Interviewer: The target is the Microbotryum protein BQ5605_C002g01028: MELVSKPSRKVVLDKEELSRFVRGSRVKFVRGLGMGEVALVRSGEATWVEAREAVRKGLGGEVVARVG

The starting nanobody, numbered sequentially, is: QVQLQESGGGLVQAGGSLRLSCAASGTISGILLTGWYRQAPGKEREFVATIFRGGRTYYADSVKGRFTISRDNAKNTVYLQMNSLKPEDTAVYYCAVLKRDSYDPNTADYYWGQGTQVTVSS

Co-folded model of the target and the binder:
């Protein structure tokens, strides 16, 4: 389990960036999701969504943590 | 502050089953996900399974179909049911949570339990 966003540096991706991120591309200095990894995205106030689900819903957001 | 206590580890023969428990106490509001990790001697800690607050689950390929993660919200406990155990599953198993900060809802941090030993003999 690894935090992606830190208090001093939030990693906020729009839907296009998040799509590339979940496919494994480096985005905004963050390595993309690996095979078997999942990520937690905050796509609004109190809205927490798994990253691939966020992409399917056409959402971006803050990448909070990766698990894998 | 949240505290995690694992239990349920032990010695079991190959093909056997164990159920691990991860009981959360203290400030348990804001838990976003709970996961199980394991570390065998001389190896890096590896991901096993996770359950998101909404109930969605994910598993490492090496345990898929054999292990099941579940949650009992009334007991603030997450379980890992381990079936068809193999010697390669021998490790210290840790639970961890990602929890939103009580004072800054835009930050989160993770907390680890102390681990429970699982030993699978051939």
């Amino acid at each position: 389990m690894e935090l992606v966003s830190k208090p001093s540096r939030k990693v906020v991706l729009d839907k296009e960036e998040l799509s590339r991120f979940v496919r494994g591309s480096r985005v905004k200095f963050v390595r993309g999701l690996g095979m078997g990894e999942v990520a937690l995205v905050r796509s609004g106030e109190a809205t927490w969504v798994e990253a691939r689900e966020a992409v399917r819903k056409g959402l971006g957001g803050e990448v909070v943590a990766r698990v894998g | 502050q949240v505290q995690l206590q694992e239990s349920g580890g032990g010695l079991v023969q190959a093909g056997g089953s164990l159920r691990l428990s991860c009981a959360a106490s203290g400030t348990i509001s804001g838990i976003l996900l709970t996961g199980w990790y394991r570390q065998a001697p001389g190896k890096e800690r590896e991901f096993v399974a996770t359950i998101f607050r909404g109930g969605r689950t994910y598993y490492a390929d090496s345990v898929k179909g054999r292990f099941t993660i579940s949650r009992d919200n009334a007991k603030n406990t997450v379980y890992l049911q381990m079936n068809s155990l193999k010697p390669e599953d021998t490790a210290v198993y840790y639970c961890a949570v990602l929890k939103r900060d009580s004072y800054d809802p835009n930050t989160a941090d993770y907390y680890w339990g102390q681990g429970t030993q699982v030993t699978v003999s051939s």

Designer: All structures here are computational predictions, and outcomes are judged from their interfaces rather than measured.

Interviewer: What do Val97Pro and Pro105Met do in the binder's CDR3?

Designer: Predicted binding is weaker. Neither original residue makes much contact, and the candidate has no reliable pose. Moving a proline may disturb the loop's shape.

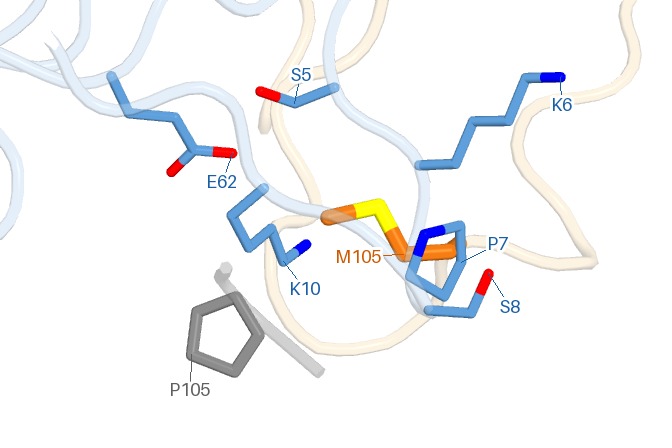
Pro105Met is overlaid on the baseline pose near target Pro7 and Lys10, with the old side chain gray, the new orange and the target blue. Only one of the repeated predictions is pictured each time, with dashes for its possible hydrogen bonds; a bond that most other predictions lack is treated as absent in the text.

Interviewer: And Arg100Met with Asn106Asp?

Designer: Predicted affinity decreases. In CDR3, Arg100 rests against target Trp48, while Asn106 hydrogen-bonds to target Arg42 and, through backbone, Lys10. The new arrangement is uncertain, so the cause is unclear.

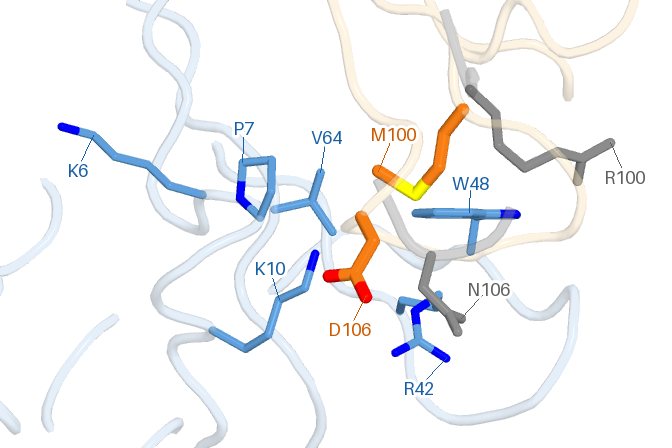
Asn106Asp and Arg100Met are overlaid near target Lys10, Arg42 and Trp48.

Interviewer: What about Leu32Trp in CDR1 and Tyr58Ala in CDR2?

Designer: They are predicted to weaken binding. No clear pose emerges, but alanine lacks the ring that meets target Val38 and the hydroxyl that can bond to target Glu50.

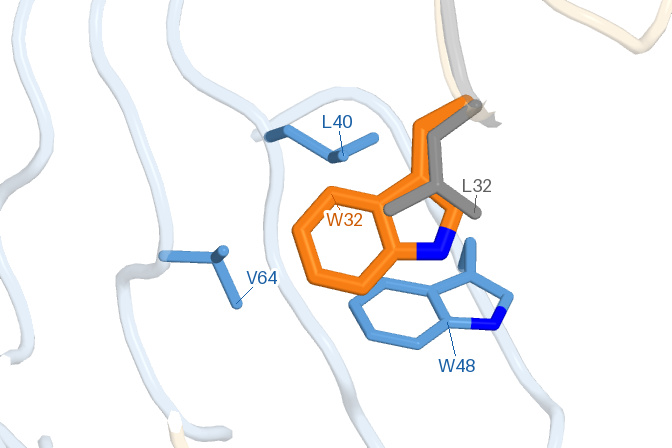
Leu32Trp is overlaid near target Leu40 and Trp48.

Interviewer: Suppose Leu32Trp comes with Phe52Leu.

Designer: Predicted binding is about unchanged, and the baseline stays. Binder Leu32 and Phe52 both contact target Leu40. Keeping them hydrophobic may suffice, though this candidate's placement is uncertain.

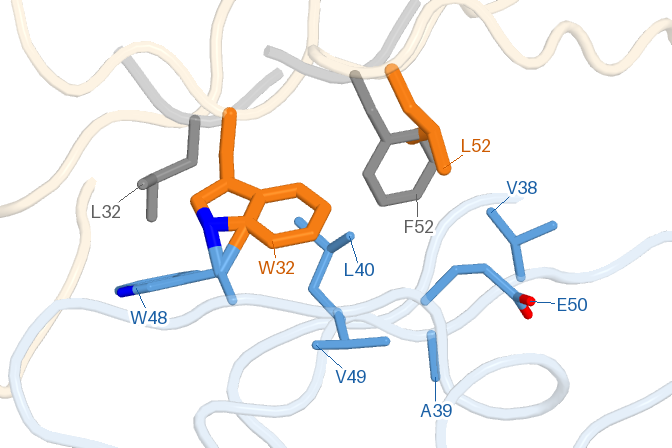
Phe52Leu and Leu32Trp appear with target Val38, Leu40 and Trp48.

Interviewer: How about Leu32Met with Phe52Lys?

Designer: The pair is predicted to be damaging. Phe52, in CDR2, covers target Val38, Leu40 and Glu50. The new contacts are unresolved, but a charge may suit that largely nonpolar patch poorly.

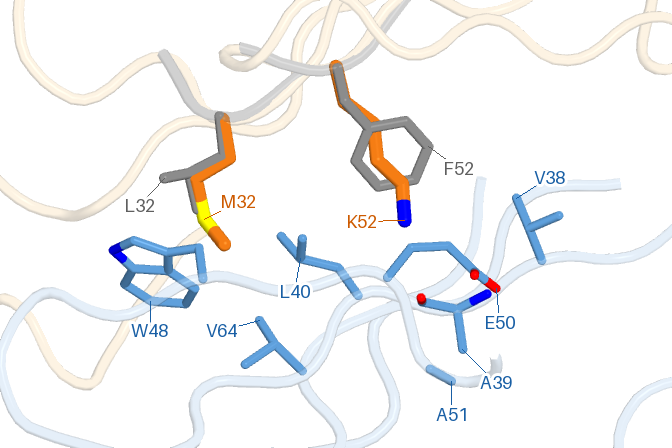
Phe52Lys and Leu32Met are overlaid near target Leu40, Trp48 and Glu50.

Interviewer: And Leu33Phe with Phe52Gly?

Designer: Predicted affinity decreases, with no dependable pose. Glycine removes the binder's ring at 52, while phenylalanine may crowd the spot where binder Leu33 meets target Met1.

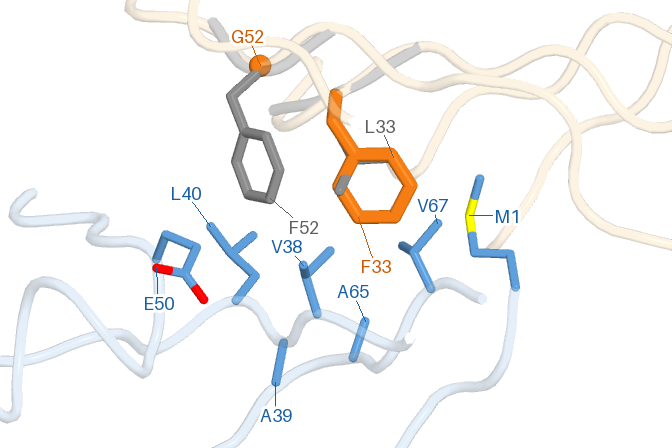
Leu33Phe and Phe52Gly are overlaid near target Met1, Val38 and Leu40.

Interviewer: What of Leu32Met, Leu33Pro and Asn106Phe?

Designer: Predicted binding is weaker. The geometry is unsettled, but proline may distort CDR1, and phenylalanine cannot reproduce the asparagine's hydrogen bond to target Arg42.

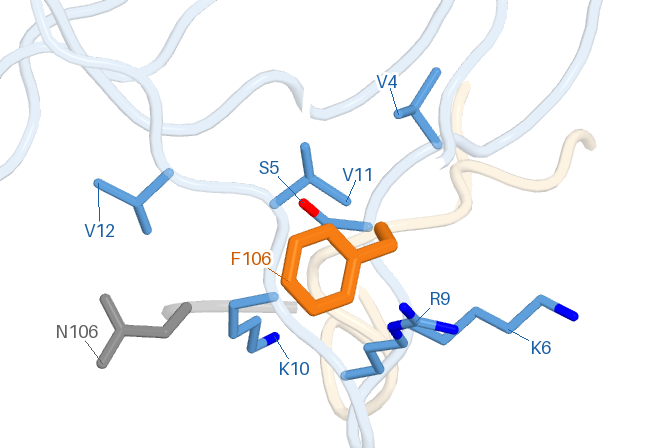
Asn106Phe is overlaid near target Lys6 and Lys10.

Interviewer: How do Phe52His and Tyr58Arg fare?

Designer: They are predicted to weaken binding. Both original rings lie against target Val38 and Glu50. More polar replacements may pack less well, though no trustworthy pose confirms it.

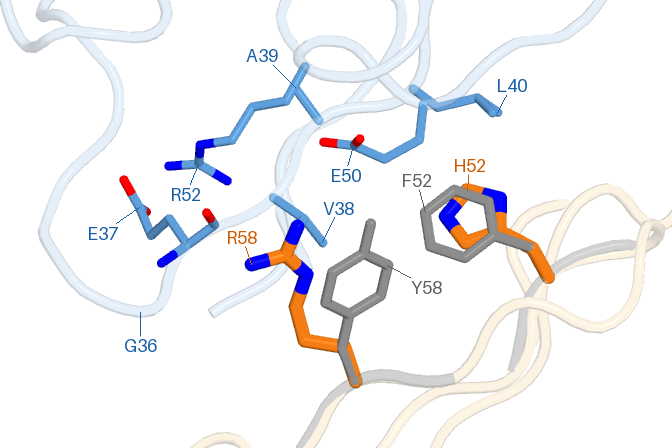
Tyr58Arg and Phe52His are overlaid near target Val38 and Glu50.

Interviewer: What about Arg100Ile, Asp101Ser and Tyr110Val?

Designer: Predicted affinity increases greatly, and this becomes the baseline. Ile100 keeps the contact with target Trp48, Val110 keeps those with target Met1 and Leu3, and binder position 101 still has no steady partner. Compact hydrophobic side chains may fit these surfaces better, even though binder Tyr58 loses its hydrogen bond to target Glu50. No single substitution can take the credit.

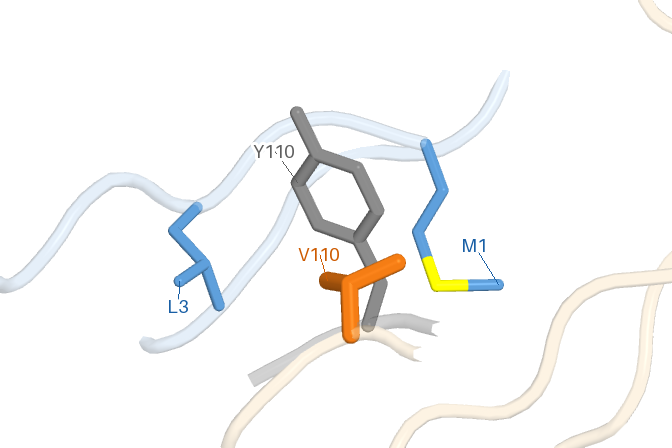
Tyr110Val appears with target Met1 and Leu3.

Interviewer: From there, what do Ser101Ala and Val110Trp do?

Designer: Predicted binding is much weaker. The candidate cannot be placed reliably, but tryptophan may be too large where valine meets target Met1 and Leu3.

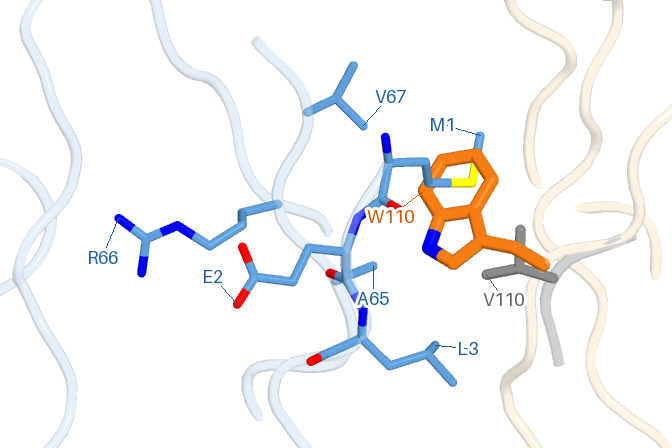
Val110Trp is overlaid near target Met1, Leu3 and Ala65.

Interviewer: And Tyr58Glu with Asn106Gly?

Designer: They are predicted to be very damaging. Without a firm pose I can only infer that glutamate repels target Glu50, where the ring sits in the baseline, and that glycine gives up target Arg42.

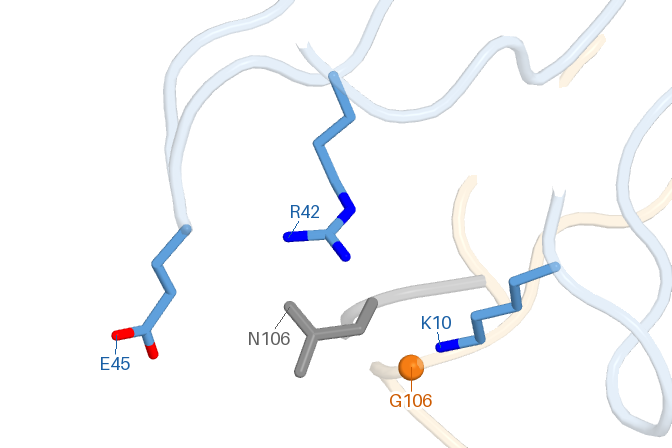
Asn106Gly is overlaid near target Lys10 and Arg42.

Interviewer: How about Leu32Ile with Arg56Val?

Designer: Predicted affinity decreases. Ile32 retains contact with target Leu40 and Trp48, but Val56 loses CDR2's salt bridge to target Glu53. That loss may outweigh a contact gained between binder Leu98 and target Met1.

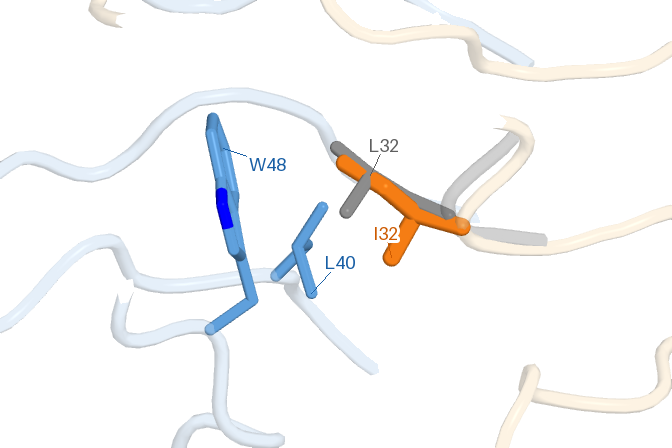
Leu32Ile appears with target Leu40 and Trp48.

Interviewer: What happens with Thr50Gln and Phe52Tyr?

Designer: Predicted binding is far weaker. Binder Thr50 sits against target Val67, and Phe52 against target Val38 and Leu40. Larger polar groups may fit badly there, although their placement is uncertain.

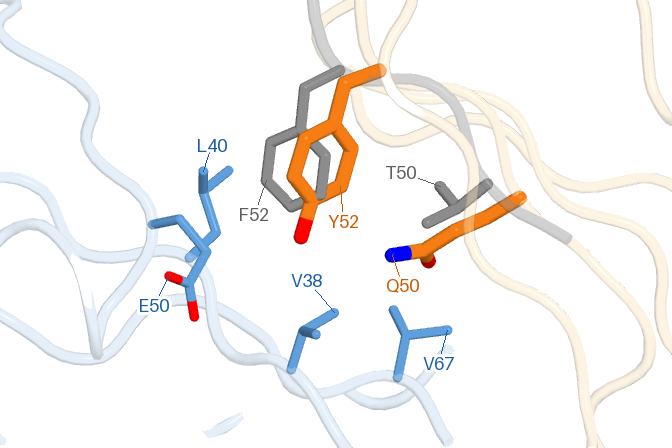
Phe52Tyr and Thr50Gln appear with target Val38, Leu40 and Val67.

Interviewer: And Gly54Asn with Thr107Asp?

Designer: They are predicted to strengthen binding, and both join the baseline. Where Thr107 only grazes target Lys10, Asp107 forms a salt bridge with it and contacts target Pro7. Asn54 newly brushes target Glu53. Binder Leu33 also reaches target Leu40, while binder Asn106 loses its packing against target Arg42. The charge pair plausibly helps, but its effect is not isolated.

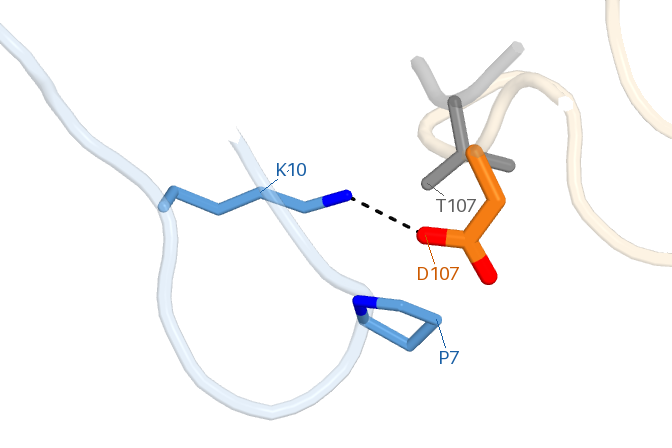
Thr107Asp appears with target Pro7 and Lys10.

Interviewer: What of Leu32Tyr, Gly35Met and Asn106Tyr?

Designer: Predicted affinity decreases sharply, and no convincing pose emerges. All three add bulk, perhaps crowding target Trp48 and Met1 or disrupting the hydrogen bonds to target Lys10 and Arg42.

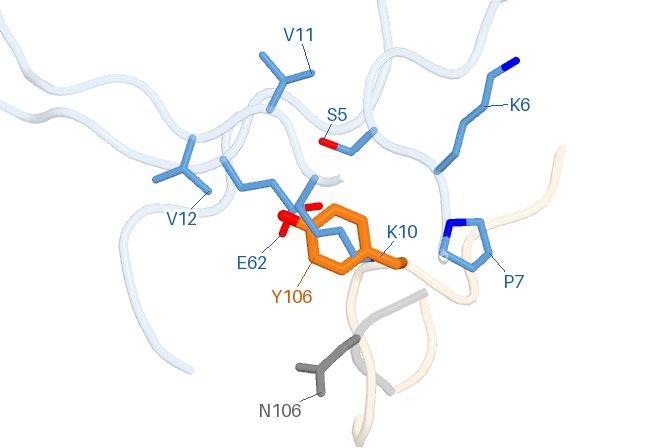
Asn106Tyr is overlaid near target Pro7 and Lys10.

Interviewer: How do Tyr58Glu and Val110Phe fare?

Designer: They are predicted to weaken binding greatly. The new contacts are uncertain, but this again suggests a cost for acid near target Glu50, a large ring near target Met1 and Leu3, or both.

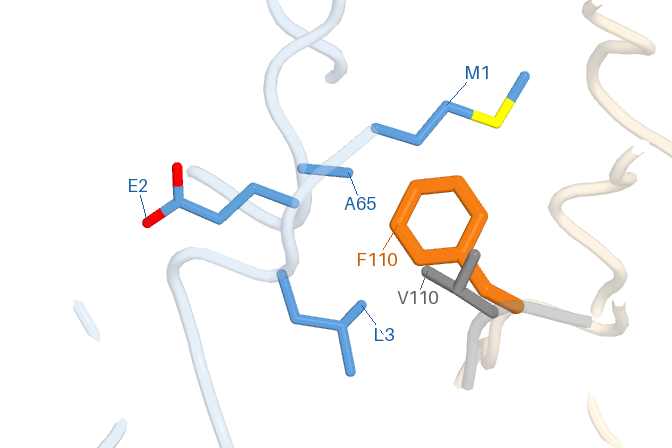
Val110Phe appears with target Met1 and Leu3.

Interviewer: What about Leu33Met, Thr50Tyr and Tyr58Ile?

Designer: Predicted binding is much weaker. Tyr50 adds target Met1 to its contacts, but Met33 loses target Leu40 and Ile58 loses target Glu50. Binder Phe52 also leaves target Val38 and Leu40, and framework Phe47 leaves target Val67. Gains in CDR3 apparently cannot repay that lost packing.

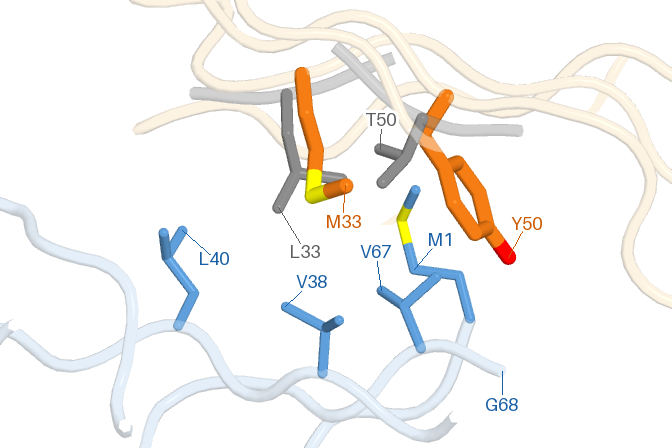
Leu33Met and Thr50Tyr appear with target Met1, Leu40 and Val67.

Interviewer: And Tyr58His with Asp107Ile?

Designer: Predicted affinity decreases. His58 keeps target Val38 but trades target Glu50 for a hydrogen bond to the backbone of target Gly36. Ile107 still touches target Pro7 but cannot pair with target Lys10, which may contribute.

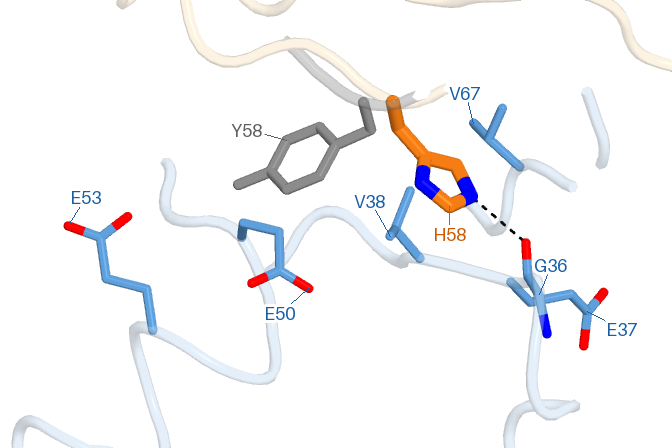
Tyr58His appears with target Gly36, Val38 and Glu50.

Interviewer: What do Arg56His and Leu98Ile do?

Designer: They are predicted to be advantageous and are carried forward. His56 holds target Glu53 through a hydrogen bond in place of the salt bridge, and binder position 98 shifts from target Ala65 to Met1. Binder Ala96 also reaches that methionine, and binder Phe52 gains target Val49. Fuller packing with a polar contact preserved may explain the gain.

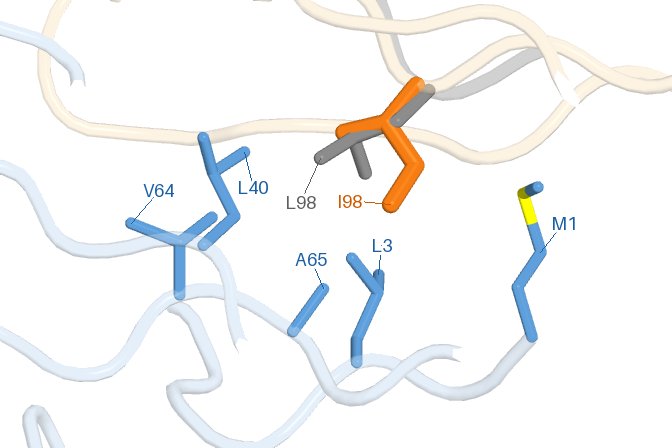
Leu98Ile appears with target Met1 and Ala65.

Interviewer: Which design comes out best overall?

Designer: That one, with far stronger predicted binding than the start and a confidently modelled interface. It carries Gly54Asn, Arg56His, Leu98Ile, Arg100Ile, Asp101Ser, Thr107Asp and Tyr110Val: QVQLQESGGGLVQAGGSLRLSCAASGTISGILLTGWYRQAPGKEREFVATIFRNGHTYYADSVKGRFTISRDNAKNTVYLQMNSLKPEDTAVYYCAVIKISSYDPNDADVYWGQGTQVTVSS

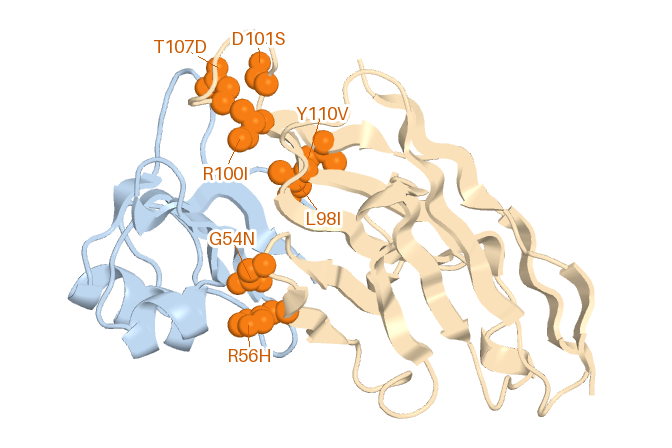
The whole complex shows the target in pale blue, the binder in pale orange and the substituted side chains as orange spheres.

Interviewer: What does this target want from a binder?

Designer: The predictions favor compact hydrophobic side chains over the target's Met1, Leu3, Leu40 and Trp48, supplied by binder Leu32, Leu33, Ile98, Ile100 and Val110. They favor keeping binder Phe52 and Tyr58 over target Val38 and Glu50, and the small Thr50 beside target Val67, supported by framework Tyr37 and Phe47. Around that core they favor matched polar partners: binder His56 for target Glu53, Asn106 for target Arg42 and Asp107 for target Lys10.

They disfavor large rings at binder positions 106 and 110, extra bulk at 50, polar replacements at 52 and acid at 58. Because the substitutions come in groups, each preference remains an inference.